Student: How does an antibody grip a greasy patch bordered by charged and polar side chains? That is the problem posed by this DUF1659 domain-containing protein from Vagococcus lutrae.

Target: MKEWISNQVELHFAVDGEEKMKKQTISNIIQNPAESDVLAYARLIERLVPEKMNLDSTVLVEKTRFTA

Starting Fv: VH: QVQLVQSGGEVKKPGASVKVSCKASGYTFTFNLISWVRQAPGQGLEWMGWIFDMFDYANYEQKFQGRVTMTTDTSTGTAYMELRSLTSDDTAVYYCARDEVFIRGEDAYLAMVVWGQGTTVTVSS VL: DIQLTQSPDSLAVSLGERATINCKSSQSLERYGSGGDGLAWYQQKPGQPPKLLIYWASTRASGVPDRFSGSGSGTDFTLTISSLQAEDVAVYYCQQEPTVPYTFGGGTKVDIK

This is the structural model for those sequences.
């Protein structure tokens, strides 16, 4: 049995003057989100965060259960 | 359905501070962006800033920079706005509003959809 | 900062007639992508918080009657109430989104003539 559980989107920010990336997770993402919608959402969030934070990448994390 | 319930009206003297609360109830979203907007008697709407629970980041309108602090308490679903060094020009109704994201194609729009009932702050000597 | 100038400051319109409210921006509110210009309209009835009517210049928010329409682009925008009803007596504000700080127009008071 294959069962979709949940989706999350991770936003990975490079921060001016810092070596370590910062990650922020957005939960409750619908199943099979359109790439354009995910990117539009990510670009919006980038406008809202401090200017020193630059969006490096956006990662869709899908959780699926398999049972015998 | 999300509702925003604000703390009650307050009367303050010049030089004092006020802290207004804004409690969300109903369904919880993945993140919260809360704007604070005020309206002086007989006047229009003035955006004061917003608090974004992502990175605990607040962005204040320049006029209020240094006098305002916006915070959230995620355990209770409550946003706070504290305004310091009050003058009579700060007499107003203070609203919290939750921004919602609307997506179309590759664009996204923020709009203040859910509003609190308002908190009247009166500053008088 | 982007300044929004509304006109007129007030107007009185007979029931069932058209009300037209203008909002002029000091800078273009055009956006990239397939959405619309970054302008919203809010309605505020006496003693109530504002209510979102229009976003993306011309998109009606959920539950807003068809008599409300937004139009315009760039720097010039219009809110039209095609057939004024008694419950439409309110102050109307335009608001721009693309640039922080968000700014509002000065408001237009609409009354029944």
């Amino acid at each position: 049995m294959k069962e979709w559980i949940s989706n999350q989107v991770e936003l990975h920010f490079a921060v001016d003057g810092e070596e370590k990336m910062k990650k922020q997770t957005i939960s409750n993402i619908i199943q099979n989100p359109a790439e354009s919608d995910v990117l539009a959402y990510a670009r919006l969030i980038e406008r809202l965060v401090p200017e020193k934070m630059n969006l490096d990448s956006t990662v869709l994390v899908e959780k699926t259960r398999f049972t015998a | 359905q999300v509702q925003l319930v604000q703390s009650g009206g307050e009367v303050k003297k010049p030089g004092a501070s006020v802290k207004v609360s804004c409690k969300a109830s109903g369904y919880t979203f993945t993140f919260n962006l809360i704007s604070w907007v005020r309206q002086a008697p007989g006047q229009g709407l003035e955006w004061m800033g917003w608090i974004f629970d992502m990175f605990d980041y607040a962005n204040y309108e320049q006029k209020f920079q240094g006098r305002v602090t916006m915070t959230t308490d995620t355990s209770t679903g409550t946003a706070y706005m504290e305004l310091r060094s009050l003058t009579s020009d700060d007499t107003a109704v203070y609203y919290c509003a939750r921004d919602e994201v609307f997506i179309r194609g590759e664009d996204a729009y923020l709009a203040m959809v859910v509003w609190g009932q308002g908190t009247t702050v009166t500053v008088s000597s | 900062d982007i300044q929004l100038t509304q006109s007129p400051d007030s107007l009185a319109v007979s029931l069932g007639e058209r009300a037209t409210i203008n909002c002029k921006s000091s800078q273009s509110l055009e956006r990239y992508g397939s959405g619309g210009d970054g302008l919203a309209w809010y309605q505020q009835k006496p003693g109530q918080p504002p209510k979102l009517l229009i976003y993306w210049a011309s998109t009606r928010a959920s539950g807003v009657p068809d008599r409300f329409s937004g139009s315009g682009s760039g720097t010039d925008f219009t809110l039209t109430i095609s057939s004024l009803q008694a419950e439409d007596v309110a102050v109307y504000y335009c608001q721009q989104e693309p640039t922080v700080p968000y700014t509002f127009g000065g408001g237009t008071k609409v009354d029944i003539k």

Tutor: It starts with hydrophobic VH side chains against the target's helical L44, I45 and L48 and the neighboring V49, while VL E97 forms a salt bridge with R47. Binder residues carry VH or VL, the rest are the target's, and numbering is sequential along each chain. All structures and binding outcomes here are computed, not measured.

Student: What does VH F31->Y + VH F55->Y do?

Tutor: Computed binding goes down. VH F31 in CDR-H1 originally lies against Y41 and I45, and VH F55 in CDR-H2 against F13, K22, V49 and M53. Added hydroxyls may suit these largely nonpolar surroundings poorly, but the variant has no reliable pose to show it.

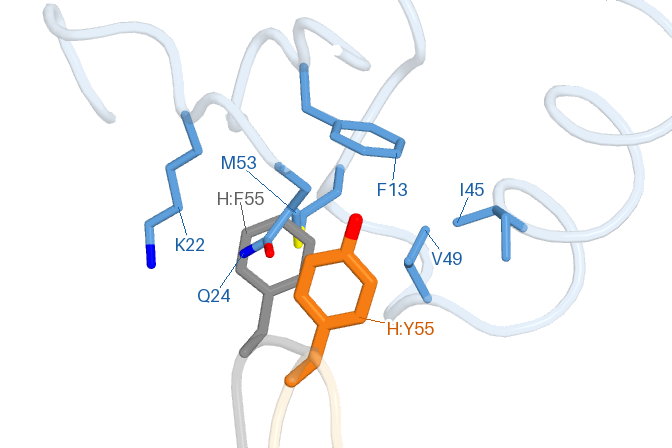
VH F55->Y near F13, K22, V49 and M53, with the old side chain gray, the new orange and target residues blue. In every panel, a dashed line is a polar contact in that particular model; some don't hold up in repeat predictions, and the text doesn't count them.

Student: And VH F55->P + VH Y57->E?

Tutor: This is predicted to bind worse, again with an uncertain pose. CDR-H2 gives up aromatic rings, including the one covering L48, V49 and P50, where a carboxylate is plausibly unwelcome.

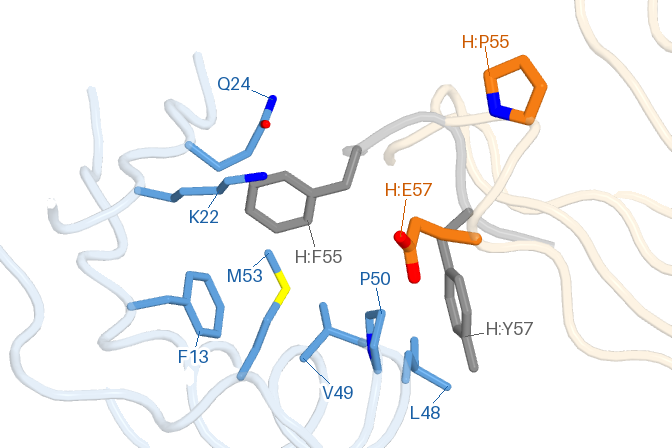
VH F55->P + VH Y57->E, laid onto the earlier pose near F13, L48, V49 and P50.

Student: What about VH T30->D + VH Y57->H + VH I103->P + VL S34->A?

Tutor: It ranks higher and becomes the incumbent, the design to beat. Where threonine only packed, VH D30 hydrogen-bonds to the side chain and backbone of S27. VH H57 keeps V49 and P50 but leaves L48, VH P103 in CDR-H3 retains D37 and Y41, and VL position 34 still has no steady contact. The hydrogen bonds may help, but no mutation is isolated.

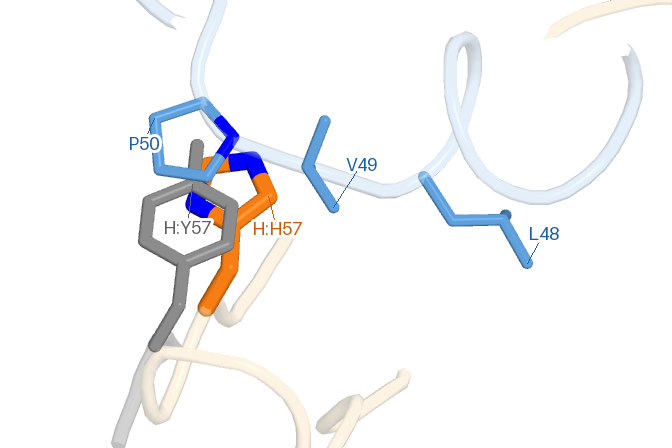
VH Y57->H beside L48, V49 and P50.

Student: From there, VH Y109->M + VL G33->I?

Tutor: Computed binding goes up, so both mutations carry forward. Neither position had a steady contact. Now VL I33 in CDR-L1 rests against R43, perhaps using the arginine's hydrocarbon stem, while VH M109 just grazes R47.

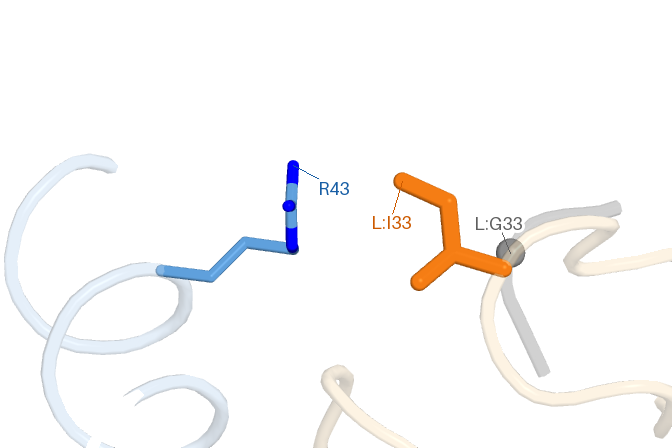
VL G33->I beside R43.

Student: How does VH D99->L + VL R31->Y fare?

Tutor: It is predicted to bind far worse. VL Y31 replaces a like-charge approach to R47 with packing and a hydrogen bond, which looks favorable. VH position 99 makes no steady contact either way, and VH F55 loses Q24. The contacts don't explain so large a drop.

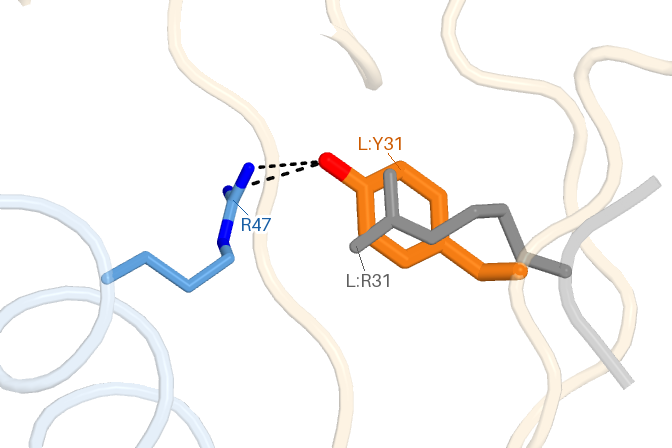
VL R31->Y beside R47.

Student: And VL R31->Y + VL P98->Y?

Tutor: This ranks far lower too. VL Y31 makes the same contacts, and position 98 in CDR-L3 only brushes R47 before and after. The shared VL R31->Y is suspect, though each partner mutation could also be responsible.

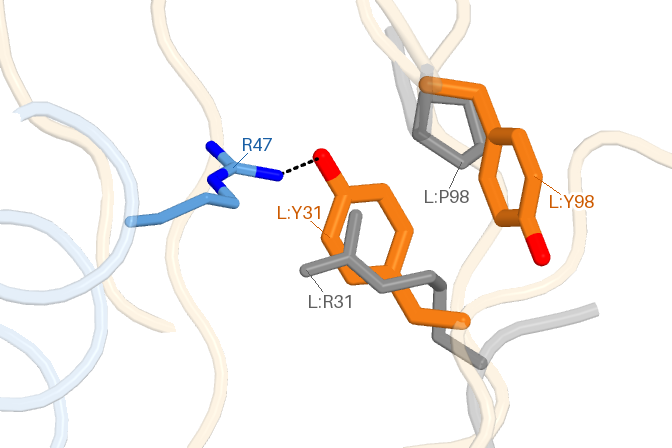
VL R31->Y + VL P98->Y around R47.

Student: What follows from VH A108->S + VH L110->H?

Tutor: Computed binding goes down sharply, and no dependable pose emerges. In the incumbent's CDR-H3, VH A108 touches A40 and L44 and makes a backbone hydrogen bond to R47, while VH L110 covers L44 and L48. Polar replacements probably suit this oily helix face badly.

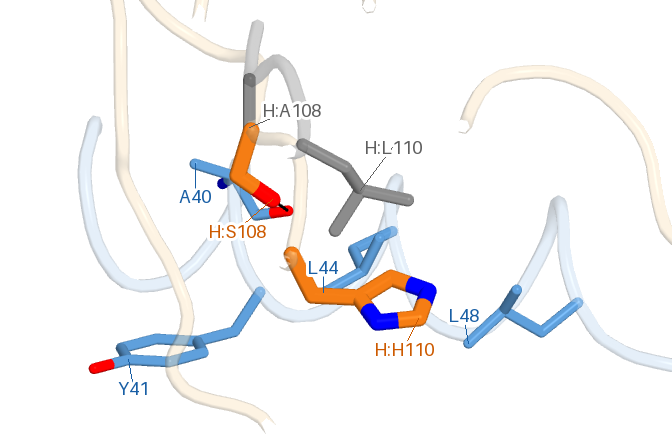
VH A108->S + VH L110->H near A40, Y41, L44 and L48.

Student: What about VH G105->R + VL I33->T?

Tutor: The pair is predicted to weaken binding. VH R105 in CDR-H3 skims S36 and A40, as glycine did, and reaches D37 without a salt bridge. The smaller VL T33 hardly meets R43, so lost packing may contribute.

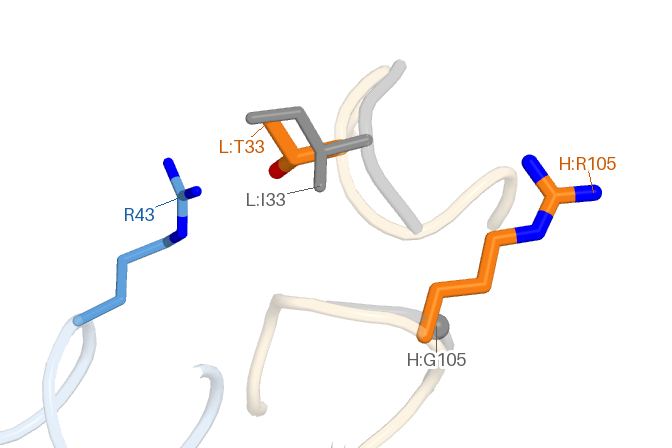
VH G105->R + VL I33->T, with R43.

Student: And VH F52->L + VL E97->D?

Tutor: It ranks lower. VH F52 in CDR-H2 spans I45, L48 and V49, whereas leucine keeps only L48. VL D97 preserves the salt bridge to R47, so I suspect the missing ring.

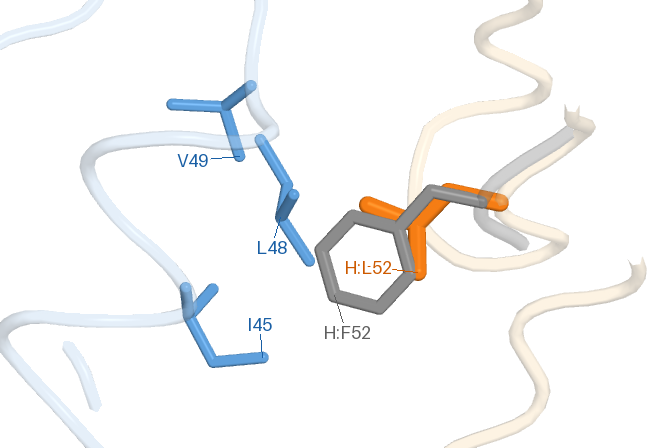
VH F52->L against I45, L48 and V49.

Student: What does VH F52->L + VH H57->Y give?

Tutor: Computed binding goes down again. Leucine makes only glancing contact with L48 and V49, while tyrosine covers V49 and P50 as histidine did. VH D30 also loses its hydrogen bonds to S27. Both designs with VH L52 fit a need for a broader side chain.

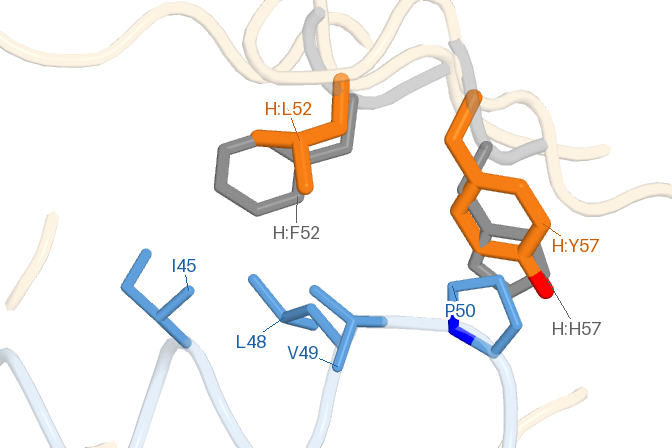
VH F52->L + VH H57->Y near I45, L48, V49 and P50.

Student: And VH D30->T + VH H57->Y?

Tutor: Restoring these starting residues is predicted to weaken binding. VH T30 hydrogen-bonds to the backbone of T25 and S27 but loses the S27 side chain, and VH Y57 regains L48. At least one of VH D30 and VH H57 seems useful, but we can't say which.

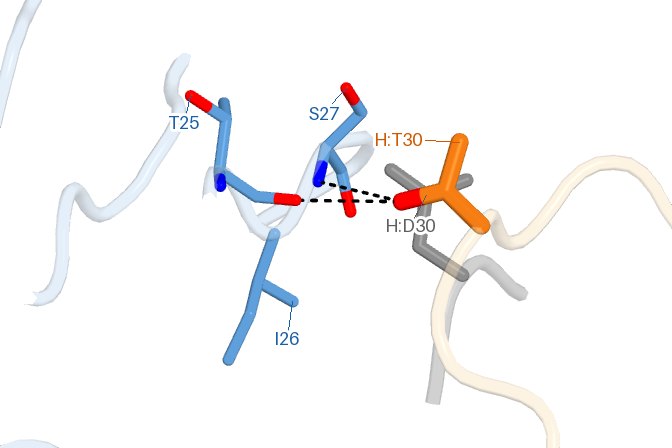
VH D30->T beside T25, I26 and S27.

Student: How about VH F55->H + VL E97->Y?

Tutor: It ranks far lower, and its placement is uncertain. A more polar ring replaces the phenylalanine nestled among F13, V49, P50 and M53, and the charge that pairs with R47 disappears. Either could be costly.

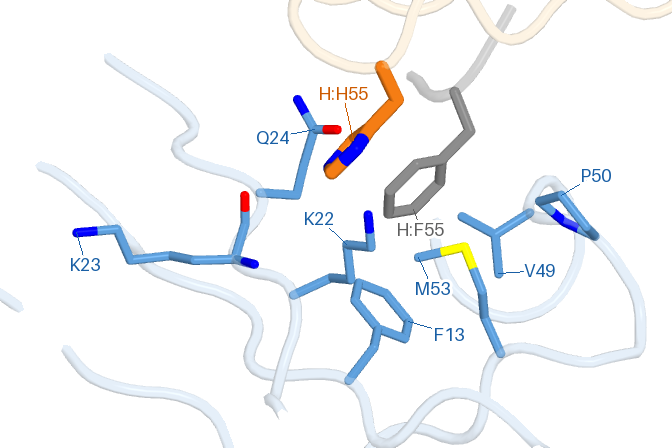
VH F55->H near F13, K22, V49, P50 and M53.

Student: What about VH F29->S + VH F102->Y + VL G38->P + VL E97->S?

Tutor: Computed binding goes down steeply. VL S97 loses the salt bridge to R47, a likely cost. The other positions have no steady target contact before or after, though they might alter loop shape.

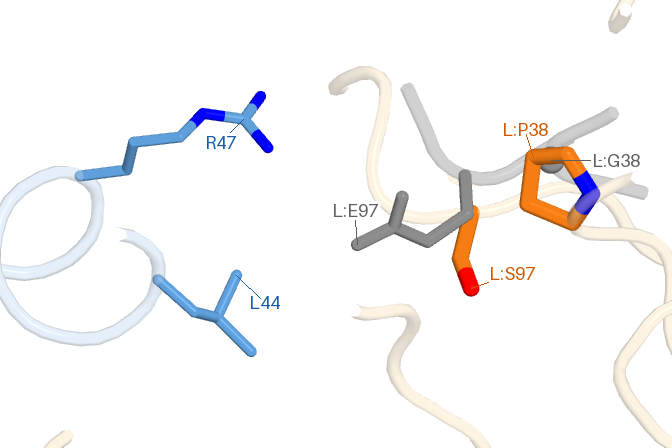
VL E97->S + VL G38->P, with L44 and R47.

Student: And VH F55->W + VH D107->Y?

Tutor: This is predicted to bind much worse. Tryptophan keeps most of phenylalanine's neighbors but loses P50, and in CDR-H3, VH Y107 has looser contact with R43 than aspartate had. VH E106 gains a salt bridge to R43, yet VH A108 loses its backbone hydrogen bond to R47. Bulkier residues may shift the fit.

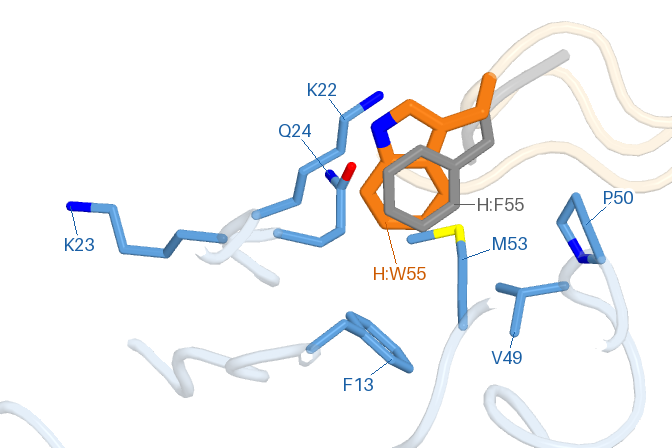
VH F55->W near F13, K22, V49, P50 and M53.

Student: What does VH D53->N + VL V100->T do?

Tutor: It is predicted to strengthen binding and becomes the incumbent. Neither position, in CDR-H2 or CDR-L3, steadily touches the target before or after. Nearby VH M54 trades F13 for I26, but the contacts offer no clear explanation.

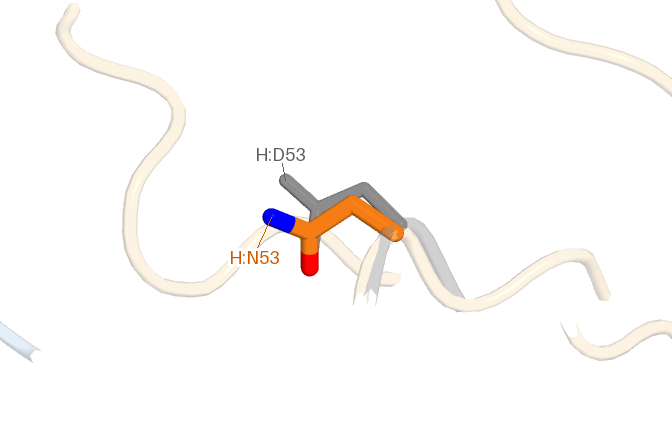
VH D53->N, with no target residue close enough to draw.

Student: Which design is best overall?

Tutor: That last one, which ranks far higher than the start, with a moderately confident predicted interface. It carries VH T30->D + VH D53->N + VH Y57->H + VH I103->P + VH Y109->M + VL G33->I + VL S34->A + VL V100->T.

Final Fv: VH: QVQLVQSGGEVKKPGASVKVSCKASGYTFDFNLISWVRQAPGQGLEWMGWIFNMFDHANYEQKFQGRVTMTTDTSTGTAYMELRSLTSDDTAVYYCARDEVFPRGEDAMLAMVVWGQGTTVTVSS VL: DIQLTQSPDSLAVSLGERATINCKSSQSLERYIAGGDGLAWYQQKPGQPPKLLIYWASTRASGVPDRFSGSGSGTDFTLTISSLQAEDVAVYYCQQEPTTPYTFGGGTKVDIK

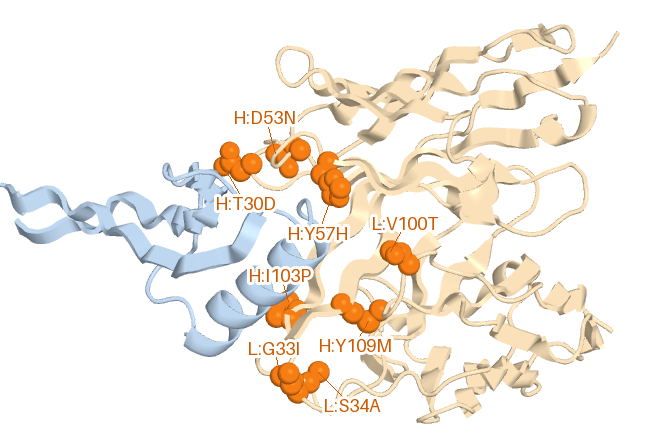
The final complex, target pale blue and binder pale orange, with side chains that differ from the start as orange spheres.

Student: So what does this target want?

Tutor: The predictions favor nonpolar cover for L44, I45, L48 and V49: phenylalanine at VH 31 and 52, alanine at VH 108 and leucine at VH 110. They favor phenylalanine at VH 55 against F13 and M53, since every design replacing it ranks lower. Around the rim, they favor VH D30 by S27 together with VH H57 by P50, isoleucine at VL 33 against R43, and an acid at VL 97 for R47.

They disfavor designs that make the central patch polar, shrink VH F52 or put tyrosine at VL 31, however appealing its contacts look. Because the mutations come in groups, each single preference remains an inference.